The target is a RidA family protein from the Terrabacteria group: MIDGIACREESTVTDLKRITTPFSYSQAVEAGDFVFLGIHRGFGDDFTTQFDGAFSYLKKTLAEFDLTLSHLVKVNVRLKNIQDLREMEKRFNNYFEKGNFAVRMTTTTEFIDDDCLIMIDGIAYRKNK

The starting design is an 86-residue minibinder: MLEELRGRLAPLLTSEDAREYYRQLLREIREILASARSPADAVRRIEKTVAENGQPFSPVYAFLHRMRKAGRHEEGVRVMRELAAQ

The two are predicted to dock like this:
Amino acid sequence: MIDGIACREESTVTDLKRITTPFSYSQAVEAGDFVFLGIHRGFGDDFTTQFDGAFSYLKKTLAEFDLTLSHLVKVNVRLKNIQDLREMEKRFNNYFEKGNFAVRMTTTTEFIDDDCLIMIDGIAYRKNK
Amino acid sequence: MLEELRGRLAPLLTSEDAREYYRQLLREIREILASARSPADAVRRIEKTVAENGQPFSPVYAFLHRMRKAGRHEEGVRVMRELAAQ
Repeated sequence: MIDGIACREESTVTDLKRITTPFSYSQAVEAGDFVFLGIHRGFGDDFTTQFDGAFSYLKKTLAEFDLTLSHLVKVNVRLKNIQDLREMEKRFNNYFEKGNFAVRMTTTTEFIDDDCLIMIDGIAYRKNK
Repeated sequence: MLEELRGRLAPLLTSEDAREYYRQLLREIREILASARSPADAVRRIEKTVAENGQPFSPVYAFLHRMRKAGRHEEGVRVMRELAAQ
């Protein structure tokens, strides 16, 4: 029977830990054991530099929650050019151990900034290792 | 060039927090312009500032990247000076 007893505490609003921005989005939000990550990109003249920069930024964001790349359970990779797909796949091995890759969805898109070659977002799970 | 850049920045400036963050970036740009040894030096230093600390204003980086790739460093600096004079 749930009529008005004890259940009220389960409806208490919880302030979520987040990395805010001055814009209409957060860079990361922790809810329960999950951390939801916004878009991360790197800067530079070629794909390799931007790829490594995106991961450097992602590591920095995860560290704010005491997490590492090994806590990622899902990543979304957005590429400007489909021709970078194989290089992206190759370089993912630099950041994850075999058997511990996150789920990955890769798509192509036009970026608002014409210098951008790659963006990454994802979901981390605190209890993943 | 300035008008196109402002058009890409304007949607980012919808709150006072965003505008204050932008004003901080503009102050840094002015300091770089005052101390830079060449147009190429200014462009690279502003790019670095945006990449490290001003990432939400990536349109500034994208603009300067186009200017640097085209060898148009003096034009890039001129636009940055006009942008930061706001």

The site on the target is mostly loops. It offers the rings of P22, F23 and F43, the helical residue Y57, and the acidic side chains of D45, D113, D114 and D115. The binder meets it mainly with helix 1, helix 4 and nearby loops.

Nothing here was measured: every structure and outcome comes from a computational model. Each mutant is compared with the parent, the best design up to that point.

Is the combination of Q55L, P56G and P59L neutral for binding?

Prediction: No, it's very detrimental, and the starting design remains the parent. In the loop before helix 4, the binder's Q55 rests against target Y57 and P56 against target F23, while P59, in the helix, just grazes target D113. The mutant has no reliable bound structure. Replacing both prolines may loosen this stretch, but the three mutations can't be judged separately.

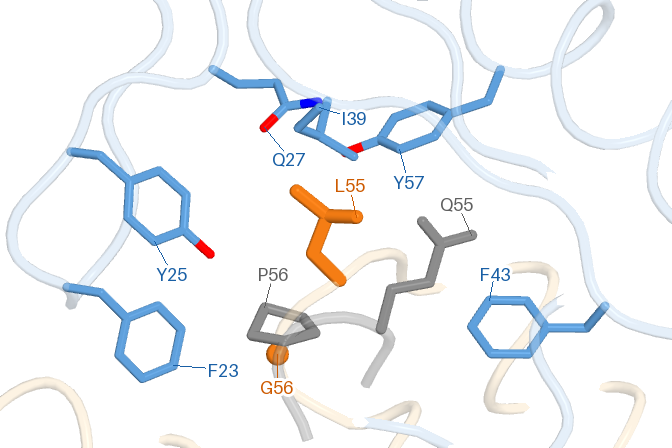
Q55L and P56G laid onto the parent's pose near target F23 and Y57, with old side chains in gray, new ones in orange and target residues in blue. In every panel, a dashed line is a polar contact in that particular model; the text goes by what most predictions agree on, which may be fewer bonds.

Does A62S reduce the binder's affinity for the target?

Prediction: No, it stays about the same, so the parent stands. A62, in helix 4, sits against target D113. Serine instead hydrogen bonds to target D115, while the binder's R66 loses its packing against D114. A small hydroxyl suits these acidic neighbours, but the gain and loss may cancel.

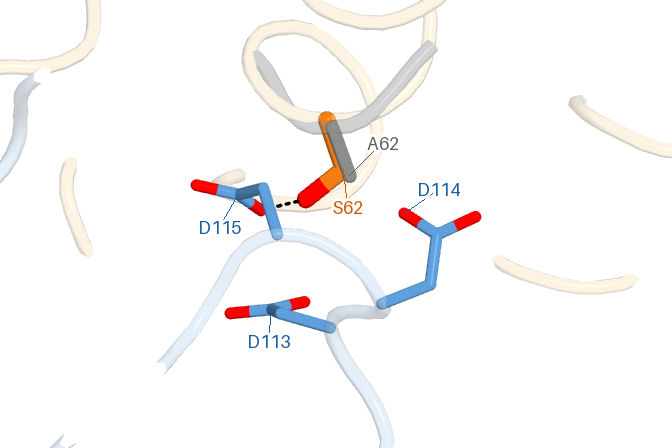
A62S beside target D113, D114 and D115.

Imagine the parent with only S58E changed. How would its affinity compare?

Prediction: Much lower. S58, in helix 4, tucks against target F43 and hydrogen bonds to target D113. With glutamate, the model cannot settle on a complex. A longer, negative side chain probably crowds the spot and repels the aspartate that serine paired with.

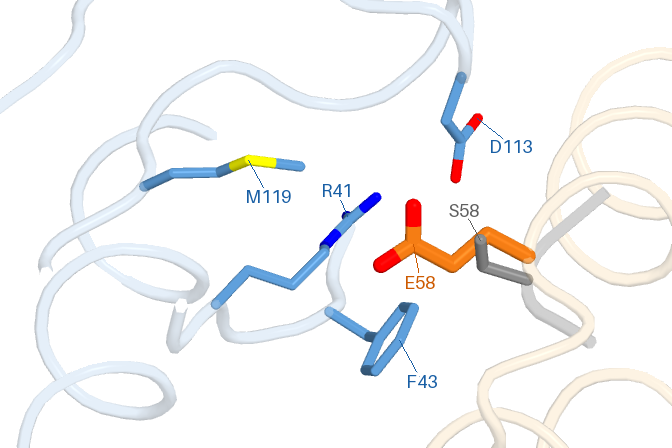
S58E among target R41, F43 and D113.

Does L12G hurt binding?

Prediction: Yes, it hurts. L12 reaches from helix 1 to lie against target F23, which glycine hardly reaches. The likely cost is lost hydrophobic cover for the ring, and glycine may also make the helix less stable.

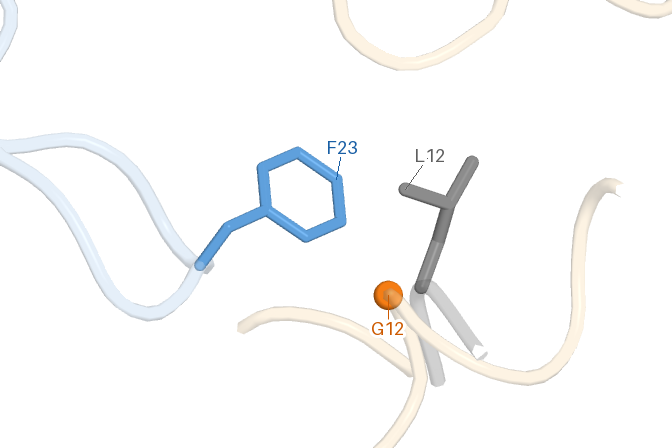
L12G next to target F23.

Would you keep the R68V mutant or drop it?

Prediction: Drop it; binding suffers badly. R68, in helix 4, forms a salt bridge with target D45, and the valine mutant cannot be placed on the target with confidence. Valine is short, uncharged and a poor helix former, so it could cost both the bridge and some local structure.

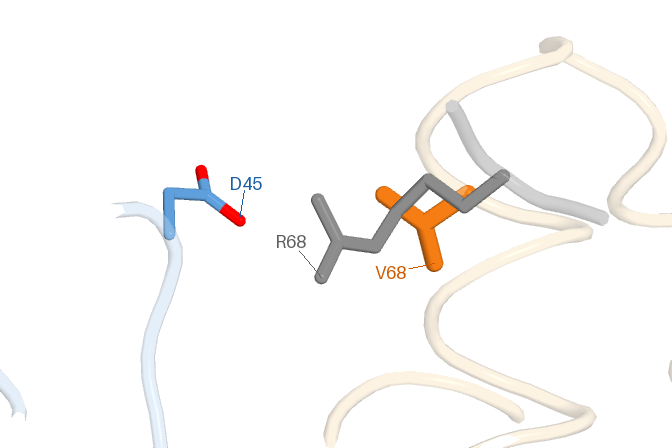
R68V near target D45.

Is R66K a neutral change as far as binding goes?

Prediction: Yes, about neutral, and the parent is unchanged. R66, in helix 4, both leans on target D114 and forms a salt bridge with it. Lysine gives up the packing but keeps the bridge, suggesting that the positive charge matters more than arginine's shape.

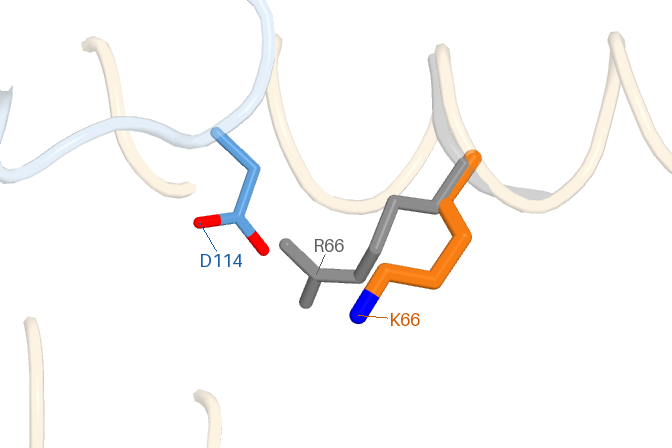
R66K facing target D114.

Do L12M, E74A and R78E together reduce affinity?

Prediction: No, they raise it, and this mutant becomes the parent. In helix 1, leucine met only target F23, whereas the flexible methionine covers P22 as well. The next loop gives up some contacts: the binder's S15 loses its hydrogen bond to the P22 backbone, D17 leaves P22, and A18 leaves F23.

Positions 74 and 78, in helix 5, have no lasting contact with the target before or after. That makes methionine a tempting explanation, but the other mutations could act through the binder's fold, so the credit belongs to the set.

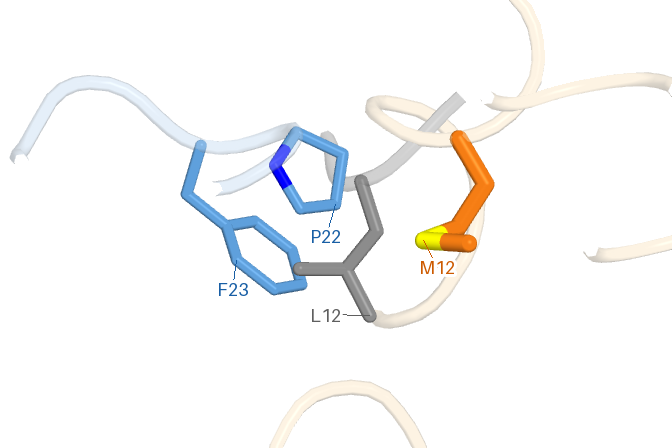
L12M with target P22 and F23, the old binder laid onto the new pose.

Suppose this new parent differs only by Q55I. How would its affinity compare?

Prediction: Roughly unchanged, so glutamine stays. In this parent, loop residue Q55 hydrogen bonds to the backbone of target I39 and R41 and nestles against H40, R41 and Y57. Isoleucine loses the hydrogen bonds but packs against I39, H40, R41 and Y57. A good nonpolar fit seems able to stand in for the polar one.

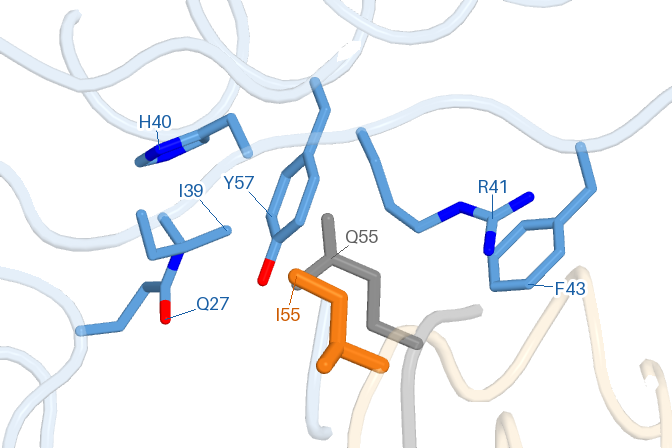
Q55I among target I39, H40, R41 and Y57.

Does K69E hurt binding?

Prediction: Yes, severely. In the current parent, K69 in helix 4 forms a salt bridge with target D45. Glutamate finds no stable partner on the target. Reversing the charge probably turns attraction into repulsion at this acidic patch.

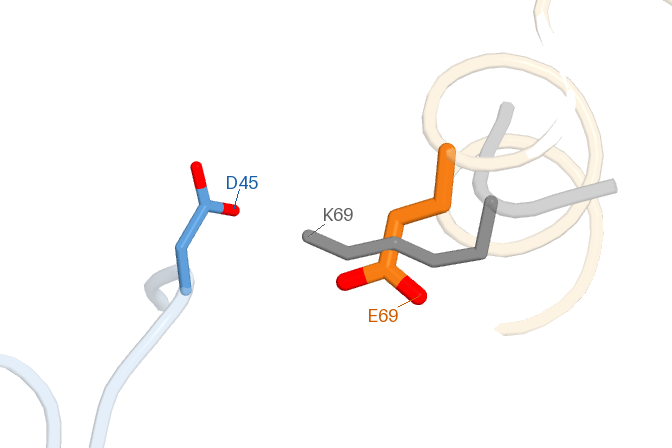
K69E near target D45.

Would you keep or drop a mutant carrying M12L, A51I and S58L?

Prediction: Drop it; binding falls sharply. In the parent, M12 covers target P22 and F23, while A51 in helix 3 and S58 in helix 4 both touch target F43. The mutant yields no trustworthy complex. Larger side chains may crowd F43, and leucine cannot make serine's hydrogen bond to target D113, though no single mutation can be blamed.

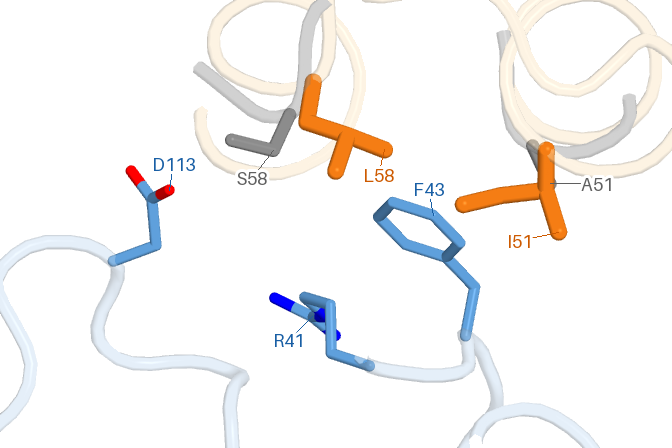
S58L and A51I laid onto the parent's pose beside target R41, F43 and D113.

Is R66L neutral for binding?

Prediction: No, it's detrimental. Arginine's salt bridge and packing with target D114 both disappear, and leucine makes no consistent contact in their place. Since lysine was tolerated here, this helix 4 position appears to need a long, positive side chain.

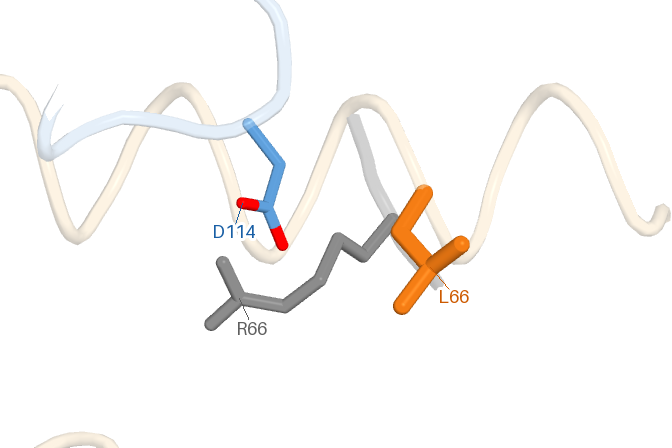
R66L facing target D114.

Does Y61H reduce the binder's affinity?

Prediction: Yes, by a lot. Y61 extends from helix 4 to pack against target F43 and D115. With histidine, the binder's placement becomes uncertain. The smaller, more polar ring probably cannot fill the space that tyrosine occupies between them.

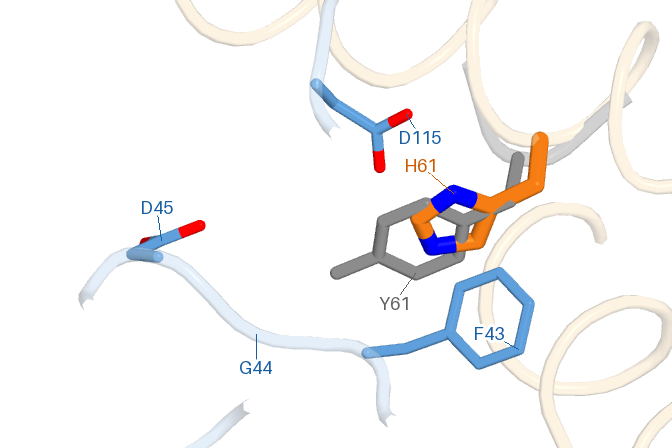
Y61H with target F43, G44, D45 and D115.

Picture the parent with R44W as its only change. How would its affinity compare?

Prediction: Lower. The binder's R44, in helix 3, is another salt bridge partner of target D45 in this parent. Tryptophan, for all its surface, keeps no regular contact with the target. As at positions 68 and 69, positive charge seems to be what serves D45.

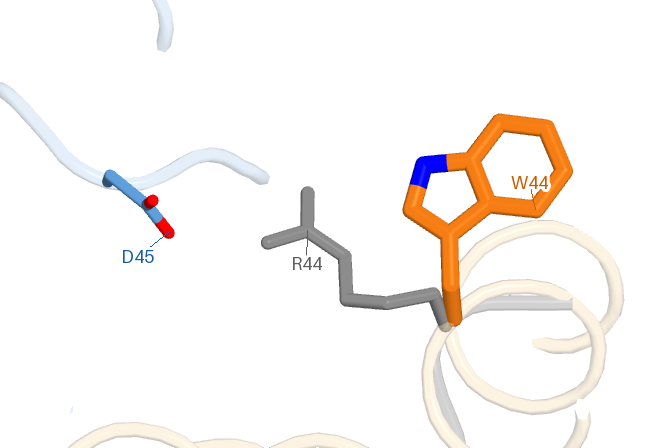
R44W near target D45.

Do M12Y, R66K and R68Y together hurt binding?

Prediction: Yes, greatly. The parent uses M12 in helix 1 to cover target P22 and F23, and R66 and R68 in helix 4 to pair with target D114 and D45. No dependable bound arrangement emerges for the mutant. R66K alone was neutral in the starting design, so suspicion falls on the tyrosines: one removes a salt bridge, and the other may fit poorly against the target's rings.

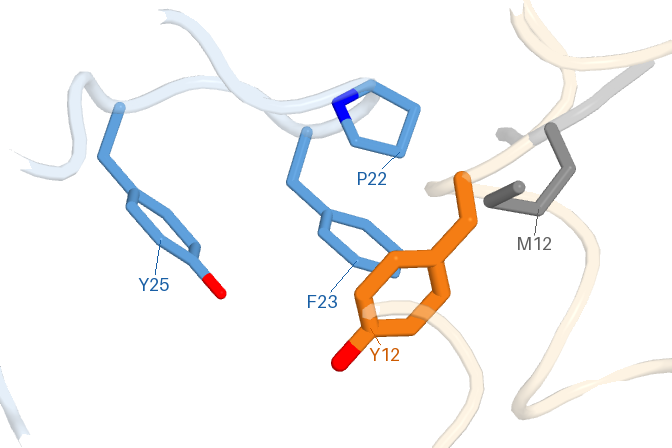
M12Y laid onto the parent's pose beside target P22, F23 and Y25.

Would you keep the A62L mutant or drop it?

Prediction: Drop it; binding is much weaker. Alanine touches target D113, and leucine reaches D115 too. But the binder's Y61 loses its contact with D115, and Q55 loses both its hydrogen bond to the target I39 backbone and its packing on Y57. Serine was tolerated here, so leucine's greasy bulk probably pushes helix 4 out of place against the aspartates.

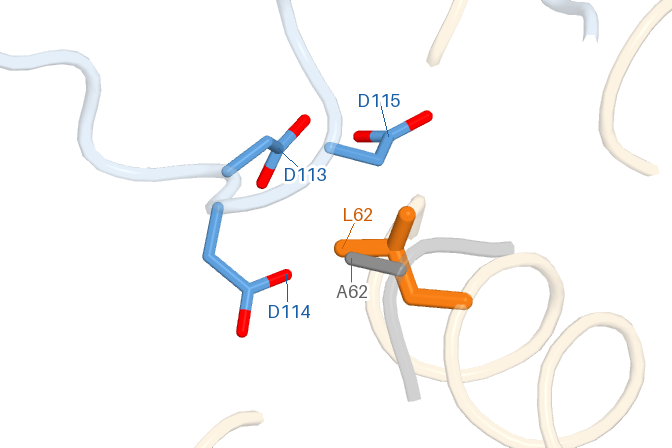
A62L beside target D113, D114 and D115.

Is the combination of M12L, Q55Y and K69H neutral for binding?

Prediction: No, it's detrimental. Leucine at 12 keeps target F23 but lets go of P22, although the binder's S15 regains its hydrogen bond to the P22 backbone. Tyrosine at 55 only brushes target R41 and F43, giving up glutamine's backbone hydrogen bonds and close packing. Histidine at 69 trades the salt bridge with target D45 for a hydrogen bond. Each mutation gives something up, and their shares of the loss are unknown.

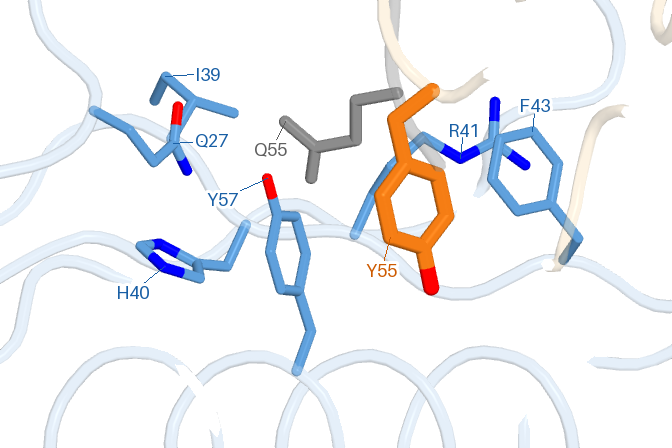
Q55Y among target I39, H40, R41, F43 and Y57.

Does A18Y reduce the binder's affinity?

Prediction: No, it raises it greatly, and the mutation is kept. In the parent, A18 sits in the loop after helix 1 and touches target P22. Tyrosine lies along both T21 and P22 and hydrogen bonds to the backbone of T20, while the binder's P11 also comes to rest on P22. Aromatic rings pack well against proline, and that fit, together with the new hydrogen bond, plausibly explains the gain.

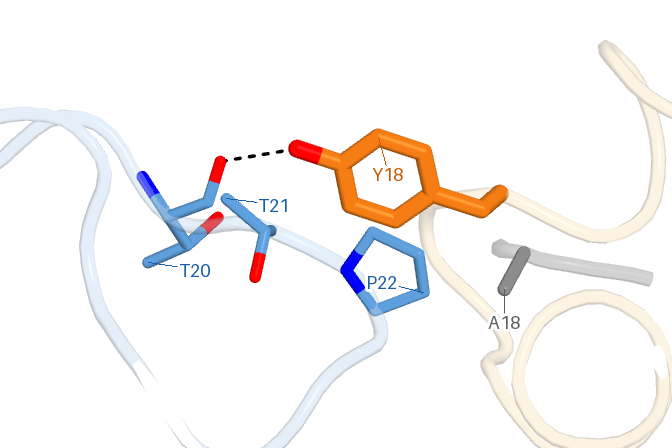
A18Y with target T20, T21 and P22.

That mutant is the best design overall. It carries L12M, A18Y, E74A and R78E, has a confidently modelled interface, and is predicted to bind far better than the starting design.

Its sequence is: MLEELRGRLAPMLTSEDYREYYRQLLREIREILASARSPADAVRRIEKTVAENGQPFSPVYAFLHRMRKAGRHAEGVEVMRELAAQ

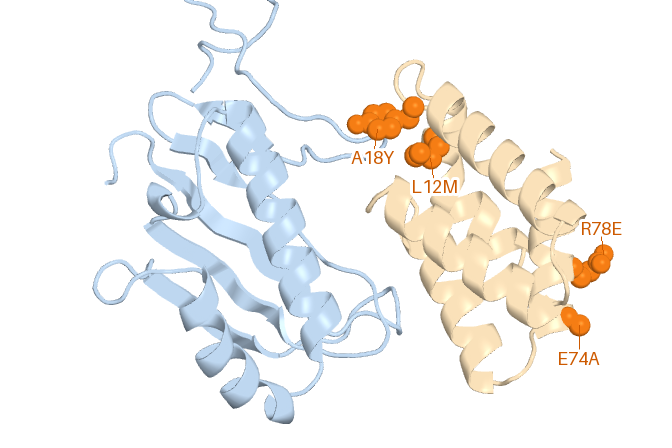
The final complex, with the target in pale blue, the binder in pale orange and the side chains that differ from the start as orange spheres.

So what does this target want? Along its T20 to F23 loop, the predictions favor broad cover: tyrosine at binder position 18 and a hydrophobic side chain such as methionine at 12, supported by P11 and P56. Glycine at 12 is one to avoid.

Around target F43 and D113 to D115, they favor a large ring beside small neighbours: tyrosine at 61, serine at 58, alanine or serine at 62, and probably alanine at 51. Extra bulk at 58 or 62 fares badly, as does histidine at 61. At 55, either glutamine or isoleucine suits the target's I39 to R41 stretch and Y57.

Facing the aspartates, the predictions favor positive charge: arginine or lysine at 66 for target D114, and arginine at 68 for target D45. The binder's R44 and K69 also look worth keeping, although their bridges to D45 are not among the final model's contacts. Avoid trading these charges for hydrophobic side chains, and keep acidic residues away from this acidic surface.